Interviewer: The target is a DUF4242 domain-containing protein from Pseudoxanthomonas winnipegensis: MLLRRVTPCKTVRATIRLPRVHATSFEEAIVPKYVIERDIPGAGKLTPAELNGISQQSCSVLHGMGPQIQWLHSYVTDDKIYCVYIAPDEASVREHAAKGGFPANSVAQVRTVIDPTTAEA

The starting antibody Fv, numbered sequentially along its heavy (H:) and light (L:) chains, is: VH: QVQLQQSGGGLVQPGGSMKIFCAASGFEFKYLLMDWVRQSPEKGLEWVAEIGIGSRSSETYYAESVKGRFTITRDDSKSRMSLQMNSLRAEDTGIYYCSGQYNGLPYWGQGTTVTVSS VL: DIQLTQTPLSLPVSLGDQASISCRSSQSLDNGGLSFFLHWYLQKPGQSPKLLIYKASNRFSGVPDRFSGSGSGTDFTLKISSVEAEDLGVYFCSQDKDGRTFGGGTKLEIK

Backbone model:
């Protein structure tokens, strides 16, 4: 029996589409980014199998909600998980949380990203 | 405190139409994931319809038994959800509950009775 | 759809007895390692269902500690350590992992 690959969430693979030959640049659409704080006591002790199950649940919900909400990555700490999403609004982030059974203790829209190069003005 | 208050309902003939309502207070309604659940002696508790939030508020989902006949809508400015029920049948008779999920916990309205009978 | 089967359908008790209600799911209700998509409600006559236990084992605010929930995967149990008159009614389990479905109910009633 051949095992089928499970691909419920795309890591960012650009969908290969016919190039837009008329566009000289991409649209200026701003796609909001969010950081979600989730209180999950003992998160840092979750095993790889448990993290796999959590990730599959998240991806299953995202598949049902469509491509406008995307999970970029998460940081798992001792008692919290910080998730980074692209989404059209905070409501979409909270719908994902409700459907996935995940806490969403704080949802913050990213206004800007800085790093050491910001100091090089 | 948070509350879901229902209105509408009553007696309607088979083939008729009815609209029922659910109003929320004490919530940020725009973040409240809302659905309808009905109860009858024959089928017990049965999920009916769900509606998305915010930019997804045009995304609607229905049980097969009501698809094409029922329409769920929400109006965030009025903190209200509605269920339009058309082509009603005797088996649609029951108590209709609205339900909302807030901070991982479900909240329920008080129920409204819909009776479909000649 | 995920089907929930409750047993028993009717549970006659005397006040002060321990009561135990089972809910079996057609599919696992695990949320990875976080929790479970299984909830318990009590419906008293003439009232809407009231949440008792969420995520298999957490008592909702104001629910007495004589109520406890347990289980994992496909098998879940609600226990009442000492039944009181206010506990009488119909108990439902519910899942929200995939869609939303409910068990058929268990009527807790006096012998």
């Amino acid at each position: 029996m051949l095992l089928r690959r499970v691909t419920p969430c795309k890591t960012v693979r650009a969908t290969i589409r016919l190039p837009r030959v008329h566009a000289t640049s991409f649209e200026e659409a701003i796609v909001p980014k969010y950081v979600i704080e989730r209180d999950i006591p003992g998160a840092g002790k979750l095993t790889p199998a448990e993290l796999n199950g959590i990730s599959q649940q998240s991806c299953s919900v995202l598949h049902g909600m469509g491509p406008q909400i995307q999970w970029l990555h998460s940081y798992v700490t001792d008692d919290k998980i910080y998730c980074v999403y692209i989404a059209p609004d905070e409501a979409s982030v909270r719908e994902h949380a409700a459907k996935g059974g995940f806490p969403a203790n704080s949802v913050a829209q990213v206004r800007t990203v800085i790093d050491p190069t910001t100091a090089e003005a | 405190q948070v509350q879901l208050q229902q209105s509408g309902g009553g007696l309607v003939q088979p083939g008729g139409s009815m609209k029922i309502f659910c109003a929320a207070s004490g919530f940020e309604f725009k973040y409240l994931l809302m659905d309808w659940v009905r109860q009858s002696p024959e089928k017990g508790l049965e999920w009916v319809a769900e509606i998305g939030i915010g930019s997804r508020s045009s995304e609607t989902y229905y049980a097969e038994s009501v698809k094409g006949r029922f329409t769920i809508t929400r109006d965030d400015s009025k903190s209200r959800m509605s269920l339009q029920m058309n082509s009603l049948r005797a088996e649609d008779t029951g108590i209709y509950y609205c339900s909302g999920q807030y901070n991982g916990l479900p909240y329920w309205g008080q129920g409204t009775t819909v009776t479909v009978s000649s | 759809d995920i089907q929930l089967t409750q047993t028993p359908l009717s549970l006659p008790v005397s006040l002060g007895d321990q009561a135990s209600i089972s809910c079996r799911s057609s599919q696992s209700l695990d949320n990875g390692g976080l929790s479970f998509f299984l909830h318990w409600y009590l419906q008293k006559p003439g009232q809407s269902p009231k949440l008792l236990i969420y995520k298999a084992s957490n008592r909702f605010s104001g629910v007495p500690d004589r109520f406890s929930g347990s289980g994992s995967g496909t098998d879940f149990t609600l226990k009442i350590s000492s039944v009181e008159a206010e506990d009488l009614g119909v108990y439902f389990c519910s899942q929200d992992k995939d869609g939303r479905t409910f068990g058929g109910g268990t009527k807790l009633e006096i012998k």

Designer: The structures and binding effects are all model predictions, so experiments might show something different.

Interviewer: The first candidate swaps H:Ile53 to Phe, H:Ser55 to Asn, L:Gly33 to Ile and L:Leu34 to Tyr. H:Ile53 rests on target Ala91 and Glu95, and H:Ser55 hydrogen-bonds to Asp89 and Ser92. L:Gly33 grazes Glu50 and Ile54, while L:Leu34 nestles against Ile40, Ile54 and Phe102. Is the predicted binder stronger or weaker than the start?

Designer: Far weaker, so the start remains the incumbent. No reliable binding arrangement emerges. Every swap adds bulk, which may crowd the interface, but none can be singled out.

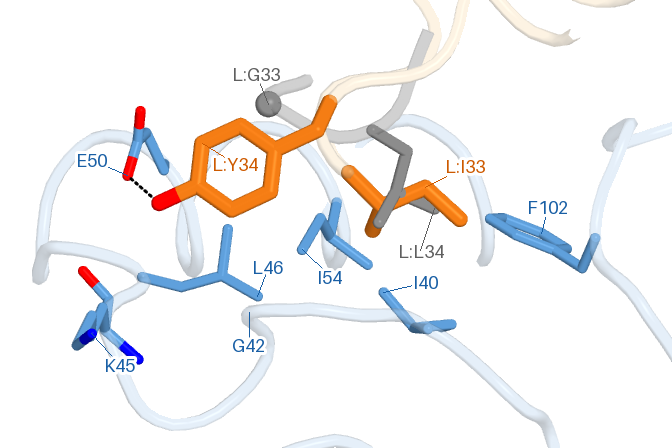
L:Leu34 to Tyr and L:Gly33 to Ile near target Ile40, Glu50, Ile54 and Phe102, with old side chains gray, new ones orange and target residues blue. Here and below, any dashes link polar atoms that lie close in one sampled model; a bond that most other predictions lack is treated as absent in the text.

Interviewer: Take L:Gly33 to Ile with L:Phe37 to Leu, whose original ring lies against target Gln57, Gly100 and Gly101. Would the predictions call that affinity-enhancing, reducing or neutral?

Designer: Affinity-reducing. L:Ile33 reaches target Ile40 and Ile54, but L:Leu34 loses Ile54 and Phe102, and L:Leu37 keeps only Gly101. The isoleucine may be displacing its neighbour from that hydrophobic patch.

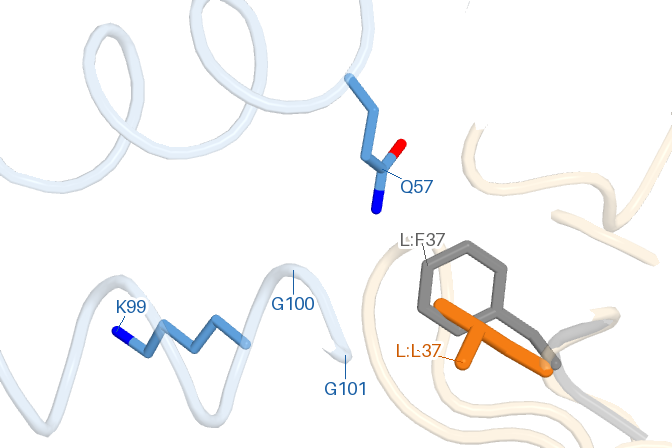
L:Phe37 to Leu beside target Gln57, Lys99, Gly100 and Gly101.

Interviewer: Pair L:Phe37 to Leu with L:Leu34 to Gln, changing the residue on that patch. Does predicted binding drop?

Designer: Yes, steeply. L:Gln34 only skims target Glu50, and L:Leu37 makes little contact. The heavy chain's CDR3 loop gains contacts, apparently too little to compensate. A polar amide is probably a poor replacement for leucine against nonpolar side chains.

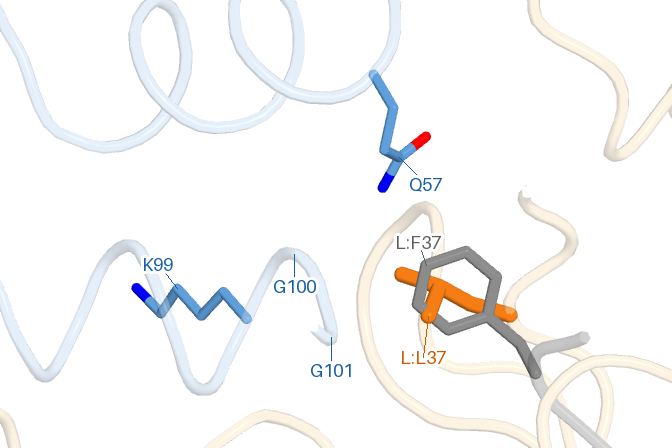
L:Phe37 to Leu with target Gln57 and Lys99 through Gly101.

Interviewer: Consider H:Tyr31 to Phe and H:Gly104 to Ala. The tyrosine lies along target Glu90, Ala91 and Arg94, hydrogen-bonding to Glu90, while the glycine has no lasting contact. What is the expected outcome?

Designer: Probably unchanged binding, and the incumbent stays. H:Phe31 keeps the packing without the hydrogen bond, suggesting that the hydroxyl is dispensable. H:Ala104 makes no lasting contact either.

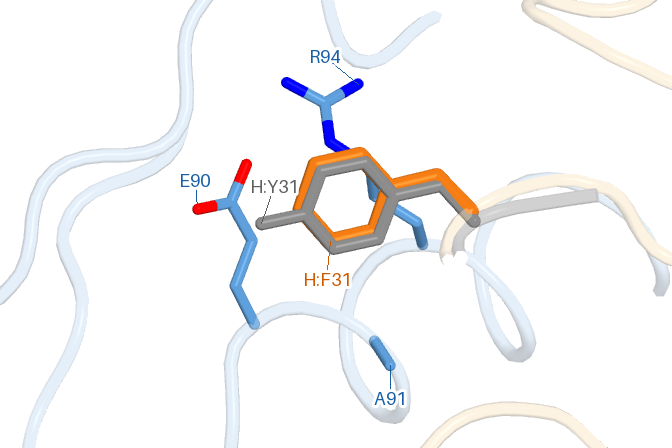
H:Tyr31 to Phe alongside target Glu90, Ala91 and Arg94.

Interviewer: Now H:Arg56 to Phe, L:Gly32 to Asp, L:Phe37 to Ile and L:Lys97 to Asp. The arginine packs against target Met65 and Glu95, hydrogen-bonding to the former's backbone and forming a salt bridge with the latter. L:Gly32 brushes Glu50, Gly53 and Ile54, and L:Lys97 brushes Gln57. Is binding predicted to be tighter?

Designer: No, much weaker, with no dependable pose. Phenylalanine cannot reproduce the arginine's polar bonds, and L:Asp32 could repel target Glu50. Either might contribute.

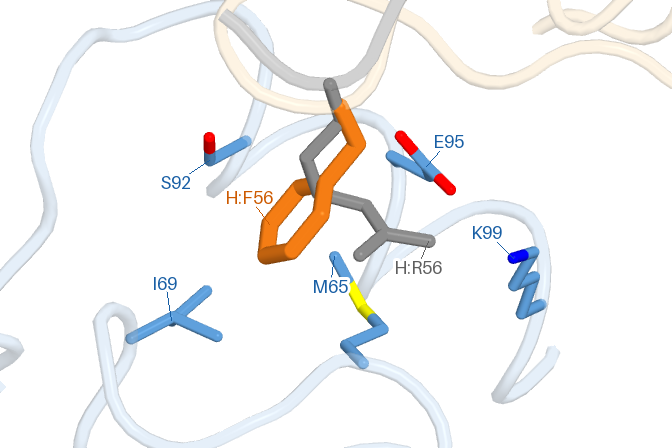
H:Arg56 to Phe, overlaid on the earlier design's pose, near target Met65, Glu95 and Lys99.

Interviewer: Another candidate combines H:Tyr31 to Arg, H:Leu33 to Met, H:Arg56 to Leu and L:Gly32 to Lys. H:Leu33 sits against target Glu95 and Lys99, and the others touch the sites just described. Stronger or weaker in the predictions?

Designer: Far weaker, and the complex is too uncertain to read contacts from. Leucine cannot form the salt bridge, and H:Arg31 would put a positive charge near target Arg94, though the causes cannot be separated.

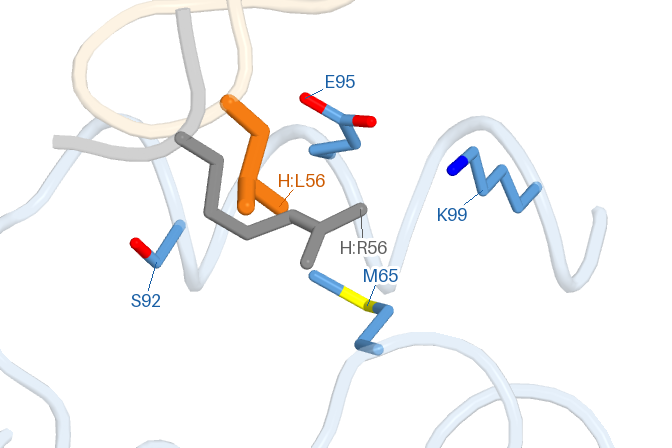
H:Arg56 to Leu among target Met65, Ser92, Glu95 and Lys99.

Interviewer: What about H:Tyr31 to Leu, H:Gly52 to Asp, L:Phe37 to Tyr and L:Asp96 to Ala? Besides the two aromatic contacts, this alters H:Gly52, which grazes target Glu95, and L:Asp96, which grazes Lys99. How would you categorise the predicted effect?

Designer: Strongly affinity-reducing, with no convincing pose. Adding an acid near target Glu95 while removing one near Lys99 could be unfavorable at both sites.

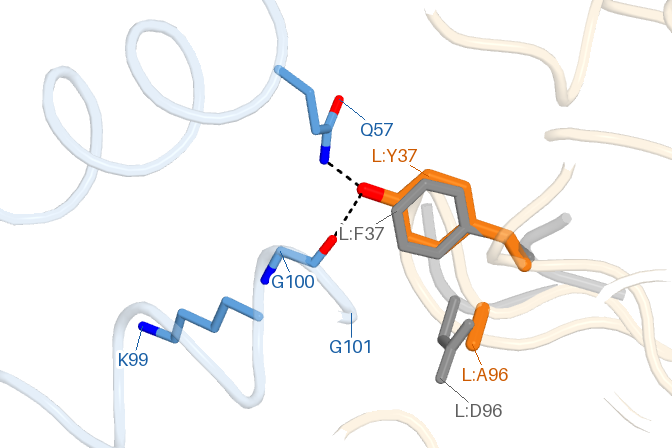
L:Phe37 to Tyr and L:Asp96 to Ala near target Gln57, Lys99, Gly100 and Gly101.

Interviewer: Suppose H:Arg56 to Leu, at the salt bridge, comes with just L:Lys97 to Ser, at the fringe by target Gln57. Does modelled binding fall?

Designer: Yes, sharply, and the antibody finds no settled position. Since the lysine contributes so little contact, the missing arginine is the likelier cause.

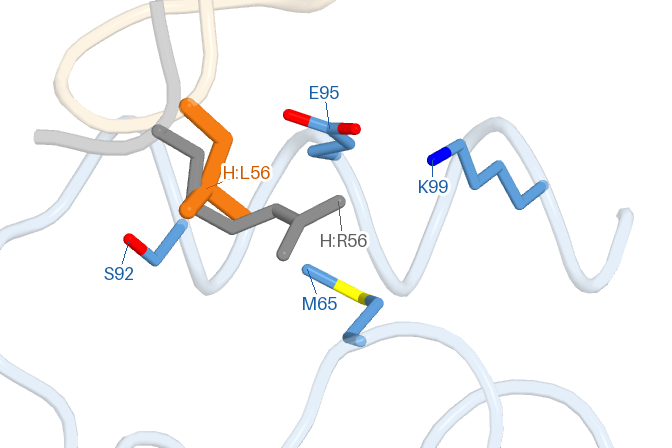
H:Arg56 to Leu next to target Met65, Ser92, Glu95 and Lys99.

Interviewer: Take H:Gly52 to Tyr and L:Gly32 to Thr. These glycines lightly touch the target around Glu95 and Ile54, respectively. What do you expect?

Designer: Probably much diminished binding, again without a trustworthy pose. Glycine fits tight spaces and allows unusual backbone angles, so either site may be unable to accept a side chain.

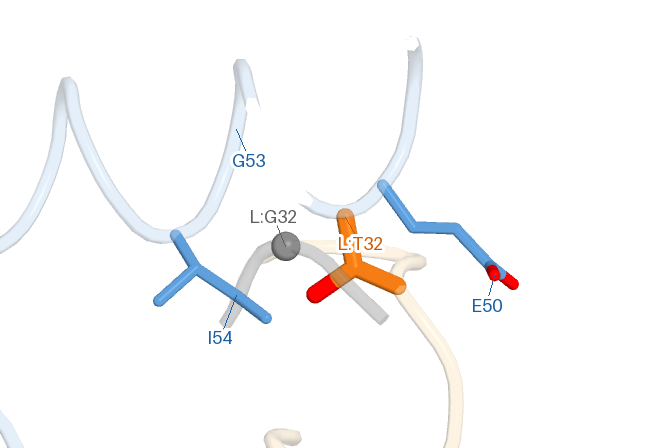
L:Gly32 to Thr, overlaid on the earlier design's pose, beside target Glu50, Gly53 and Ile54.

Interviewer: Combine H:Arg56 to Leu with L:Phe37 to Leu, altering the contacts at target Met65 and Glu95 and those around Gly100. Does that bind more tightly in the model?

Designer: No, far more weakly, and no credible arrangement appears. Earlier candidates with L:Leu37 still had a defined pose, which points again to the arginine.

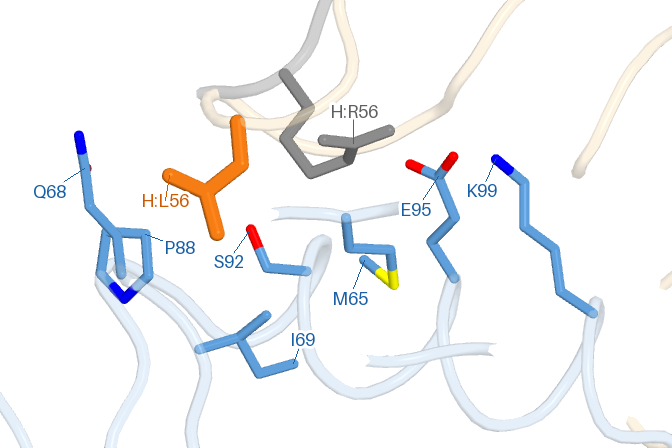
H:Arg56 to Leu surrounded by target Met65, Gln68, Pro88, Glu95 and Lys99.

Interviewer: Now L:Phe37 to Leu joins H:Ile53 to Met. The isoleucine packs against target Ala91 and Glu95, and a backbone hydrogen bond links it to Glu95. A stronger predicted binder, or a weaker one?

Designer: A stronger one, and both swaps enter the new incumbent. H:Met53 keeps those contacts and adds target Arg94, while L:Leu37 holds only Gly101 and H:Leu33 loses Glu95. Methionine's longer, flexible chain plausibly fits the helix better, although neither swap appears alone.

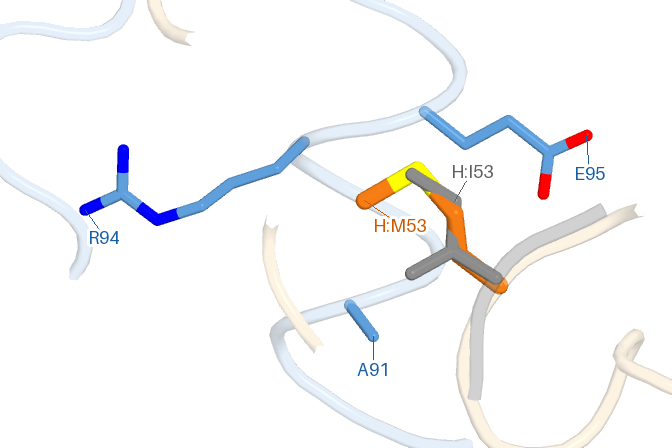
H:Ile53 to Met against target Ala91, Arg94 and Glu95.

Interviewer: On that design, consider H:Tyr31 to Phe, H:Leu33 to Phe, H:Gln101 to Lys and L:Asp30 to Pro. H:Tyr31 is the ring by target Glu90, H:Leu33 now touches Ala98 and Lys99, H:Gln101 touches Ala98, and L:Asp30 has no stable contact. Enhancing, reducing or neutral for predicted affinity?

Designer: Affinity-enhancing, so all four carry forward. H:Phe33 spans target Glu95, Ala98 and Lys99, H:Phe31 and H:Lys101 preserve the earlier packing, and L:Pro30 stays clear. H:Glu50 no longer sits close to the like-charged Glu95, though L:Asn31 loses its hydrogen bonds to Gly100 and Gly101. Broader helix coverage and less repulsion may explain the gain, but it belongs to the group.

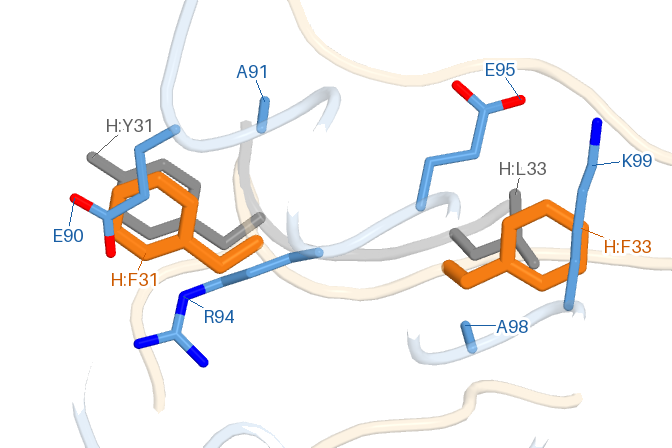
H:Tyr31 to Phe and H:Leu33 to Phe along target Glu90, Ala91, Arg94, Glu95, Ala98 and Lys99.

Interviewer: Next are H:Lys101 to Tyr and L:Lys55 to Val. The heavy-chain lysine rests on target Ala98, and the light-chain one hydrogen-bonds to the backbone of Gly101. Does predicted binding drop?

Designer: Yes, it drops, and the incumbent stands. H:Tyr101 hardly meets Ala98, and L:Val55 loses contact. Lysine's reach and terminal amine probably suit this stretch of target backbone, and valine offers neither.

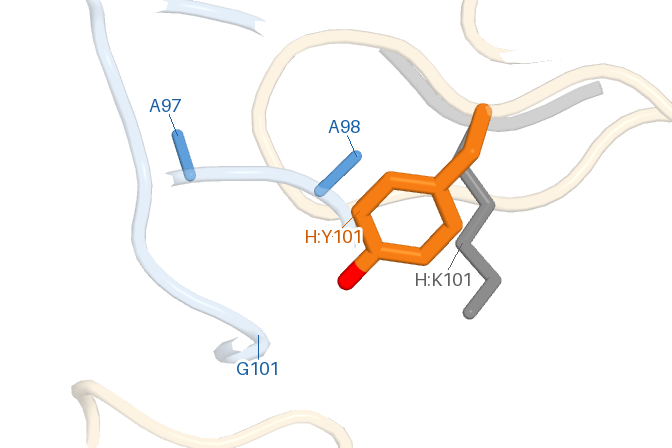
H:Lys101 to Tyr near target Ala97, Ala98 and Gly101.

Interviewer: Take H:Arg56 to Lys and L:Asn31 to Leu. The arginine still bridges target Met65 and Glu95, while the asparagine now just grazes Glu50. What outcome is expected?

Designer: Probably much diminished binding. H:Lys56 keeps the Met65 contacts but loses Glu95, L:Leu31 remains marginal, and L:Leu37 slips off Gly100. Positive charge alone seems insufficient, perhaps because arginine's broad guanidinium group can engage both partners at once.

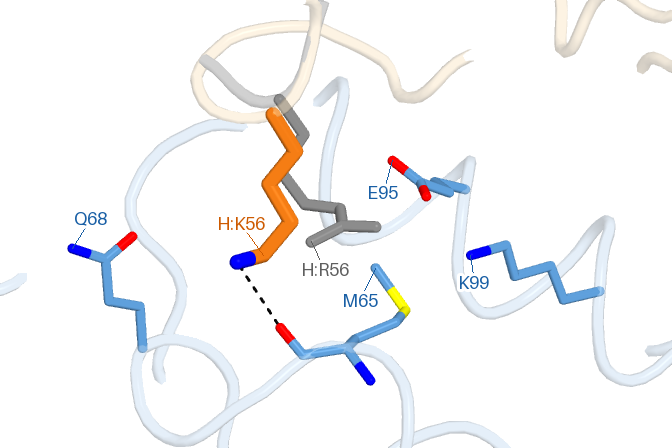
H:Arg56 to Lys with target Met65, Gln68, Glu95 and Lys99.

Interviewer: Consider H:Glu50 to Asp and H:Gly104 to Ile. In the incumbent, the glutamate only brushes target Lys99, and the glycine only brushes Phe102. Is the candidate predicted to bind more tightly?

Designer: Yes, and it becomes the incumbent. H:Ile104 packs against target Gly101, Phe102 and Pro103, H:Lys101 gains a hydrogen bond to the Ala98 backbone, and H:Asp50 has no lasting contact. Isoleucine may fill a nonpolar space that alanine was too short to reach, though the aspartate could also contribute.

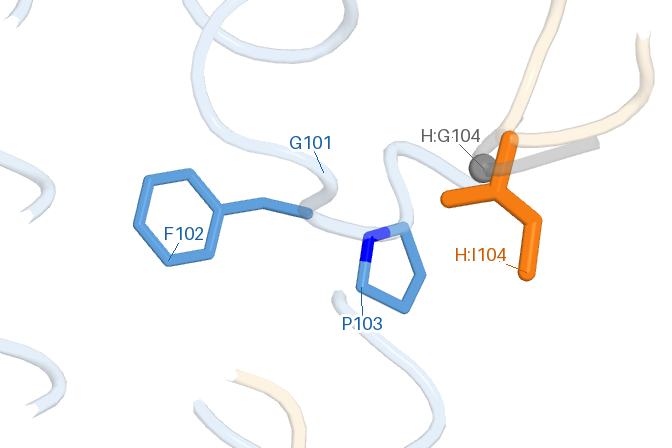
H:Gly104 to Ile against target Gly101, Phe102 and Pro103.

Interviewer: Which design comes out best overall?

Designer: That one, with a confidently modelled interface and far better predicted binding than the start. It carries H:Phe31, H:Phe33, H:Asp50, H:Met53, H:Lys101, H:Ile104, L:Pro30 and L:Leu37: VH: QVQLQQSGGGLVQPGGSMKIFCAASGFEFKFLFMDWVRQSPEKGLEWVADIGMGSRSSETYYAESVKGRFTITRDDSKSRMSLQMNSLRAEDTGIYYCSGKYNILPYWGQGTTVTVSS VL: DIQLTQTPLSLPVSLGDQASISCRSSQSLPNGGLSFLLHWYLQKPGQSPKLLIYKASNRFSGVPDRFSGSGSGTDFTLKISSVEAEDLGVYFCSQDKDGRTFGGGTKLEIK

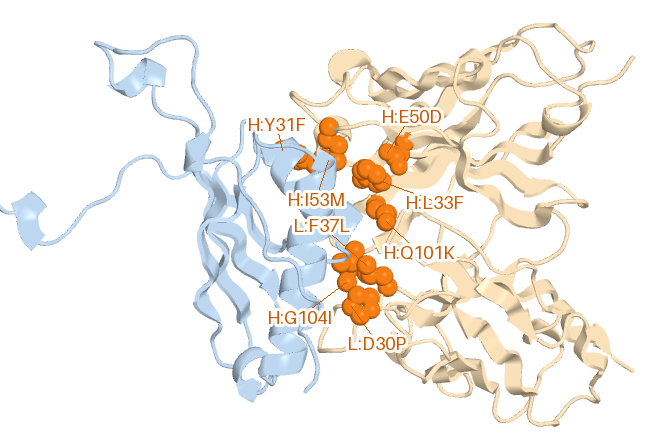
The whole final complex, with the target pale blue, the binder pale orange and side chains that differ from the start as orange spheres.

Interviewer: What does this target want from a binder?

Designer: The predictions favor broad packing along the target helix from Glu90 to Lys99, with aromatic rings at H:31 and H:33 and a flexible methionine at H:53. They also favor hydrophobic side chains around target Phe102, with H:Ile104 covering its loop and L:Leu34 reaching Ile40 and Ile54 as well. L:Leu37 suffices beside Gln57 and Gly100.

Among polar contacts, the clearest preference is for H:Arg56, linking target Met65 and Glu95. H:Ser55 hydrogen-bonds to Asp89 and H:Tyr102 to Arg94, while H:Lys101, H:Asn103 and L:Lys55 bond to the backbone at Ala98, Ala104 and Gly101, respectively.

The predictions discourage replacing H:Arg56, even with lysine, making L:34 polar, or adding side chains at H:Gly52, L:Gly32 and L:Gly33. Because those swaps always come with others, each warning remains an inference.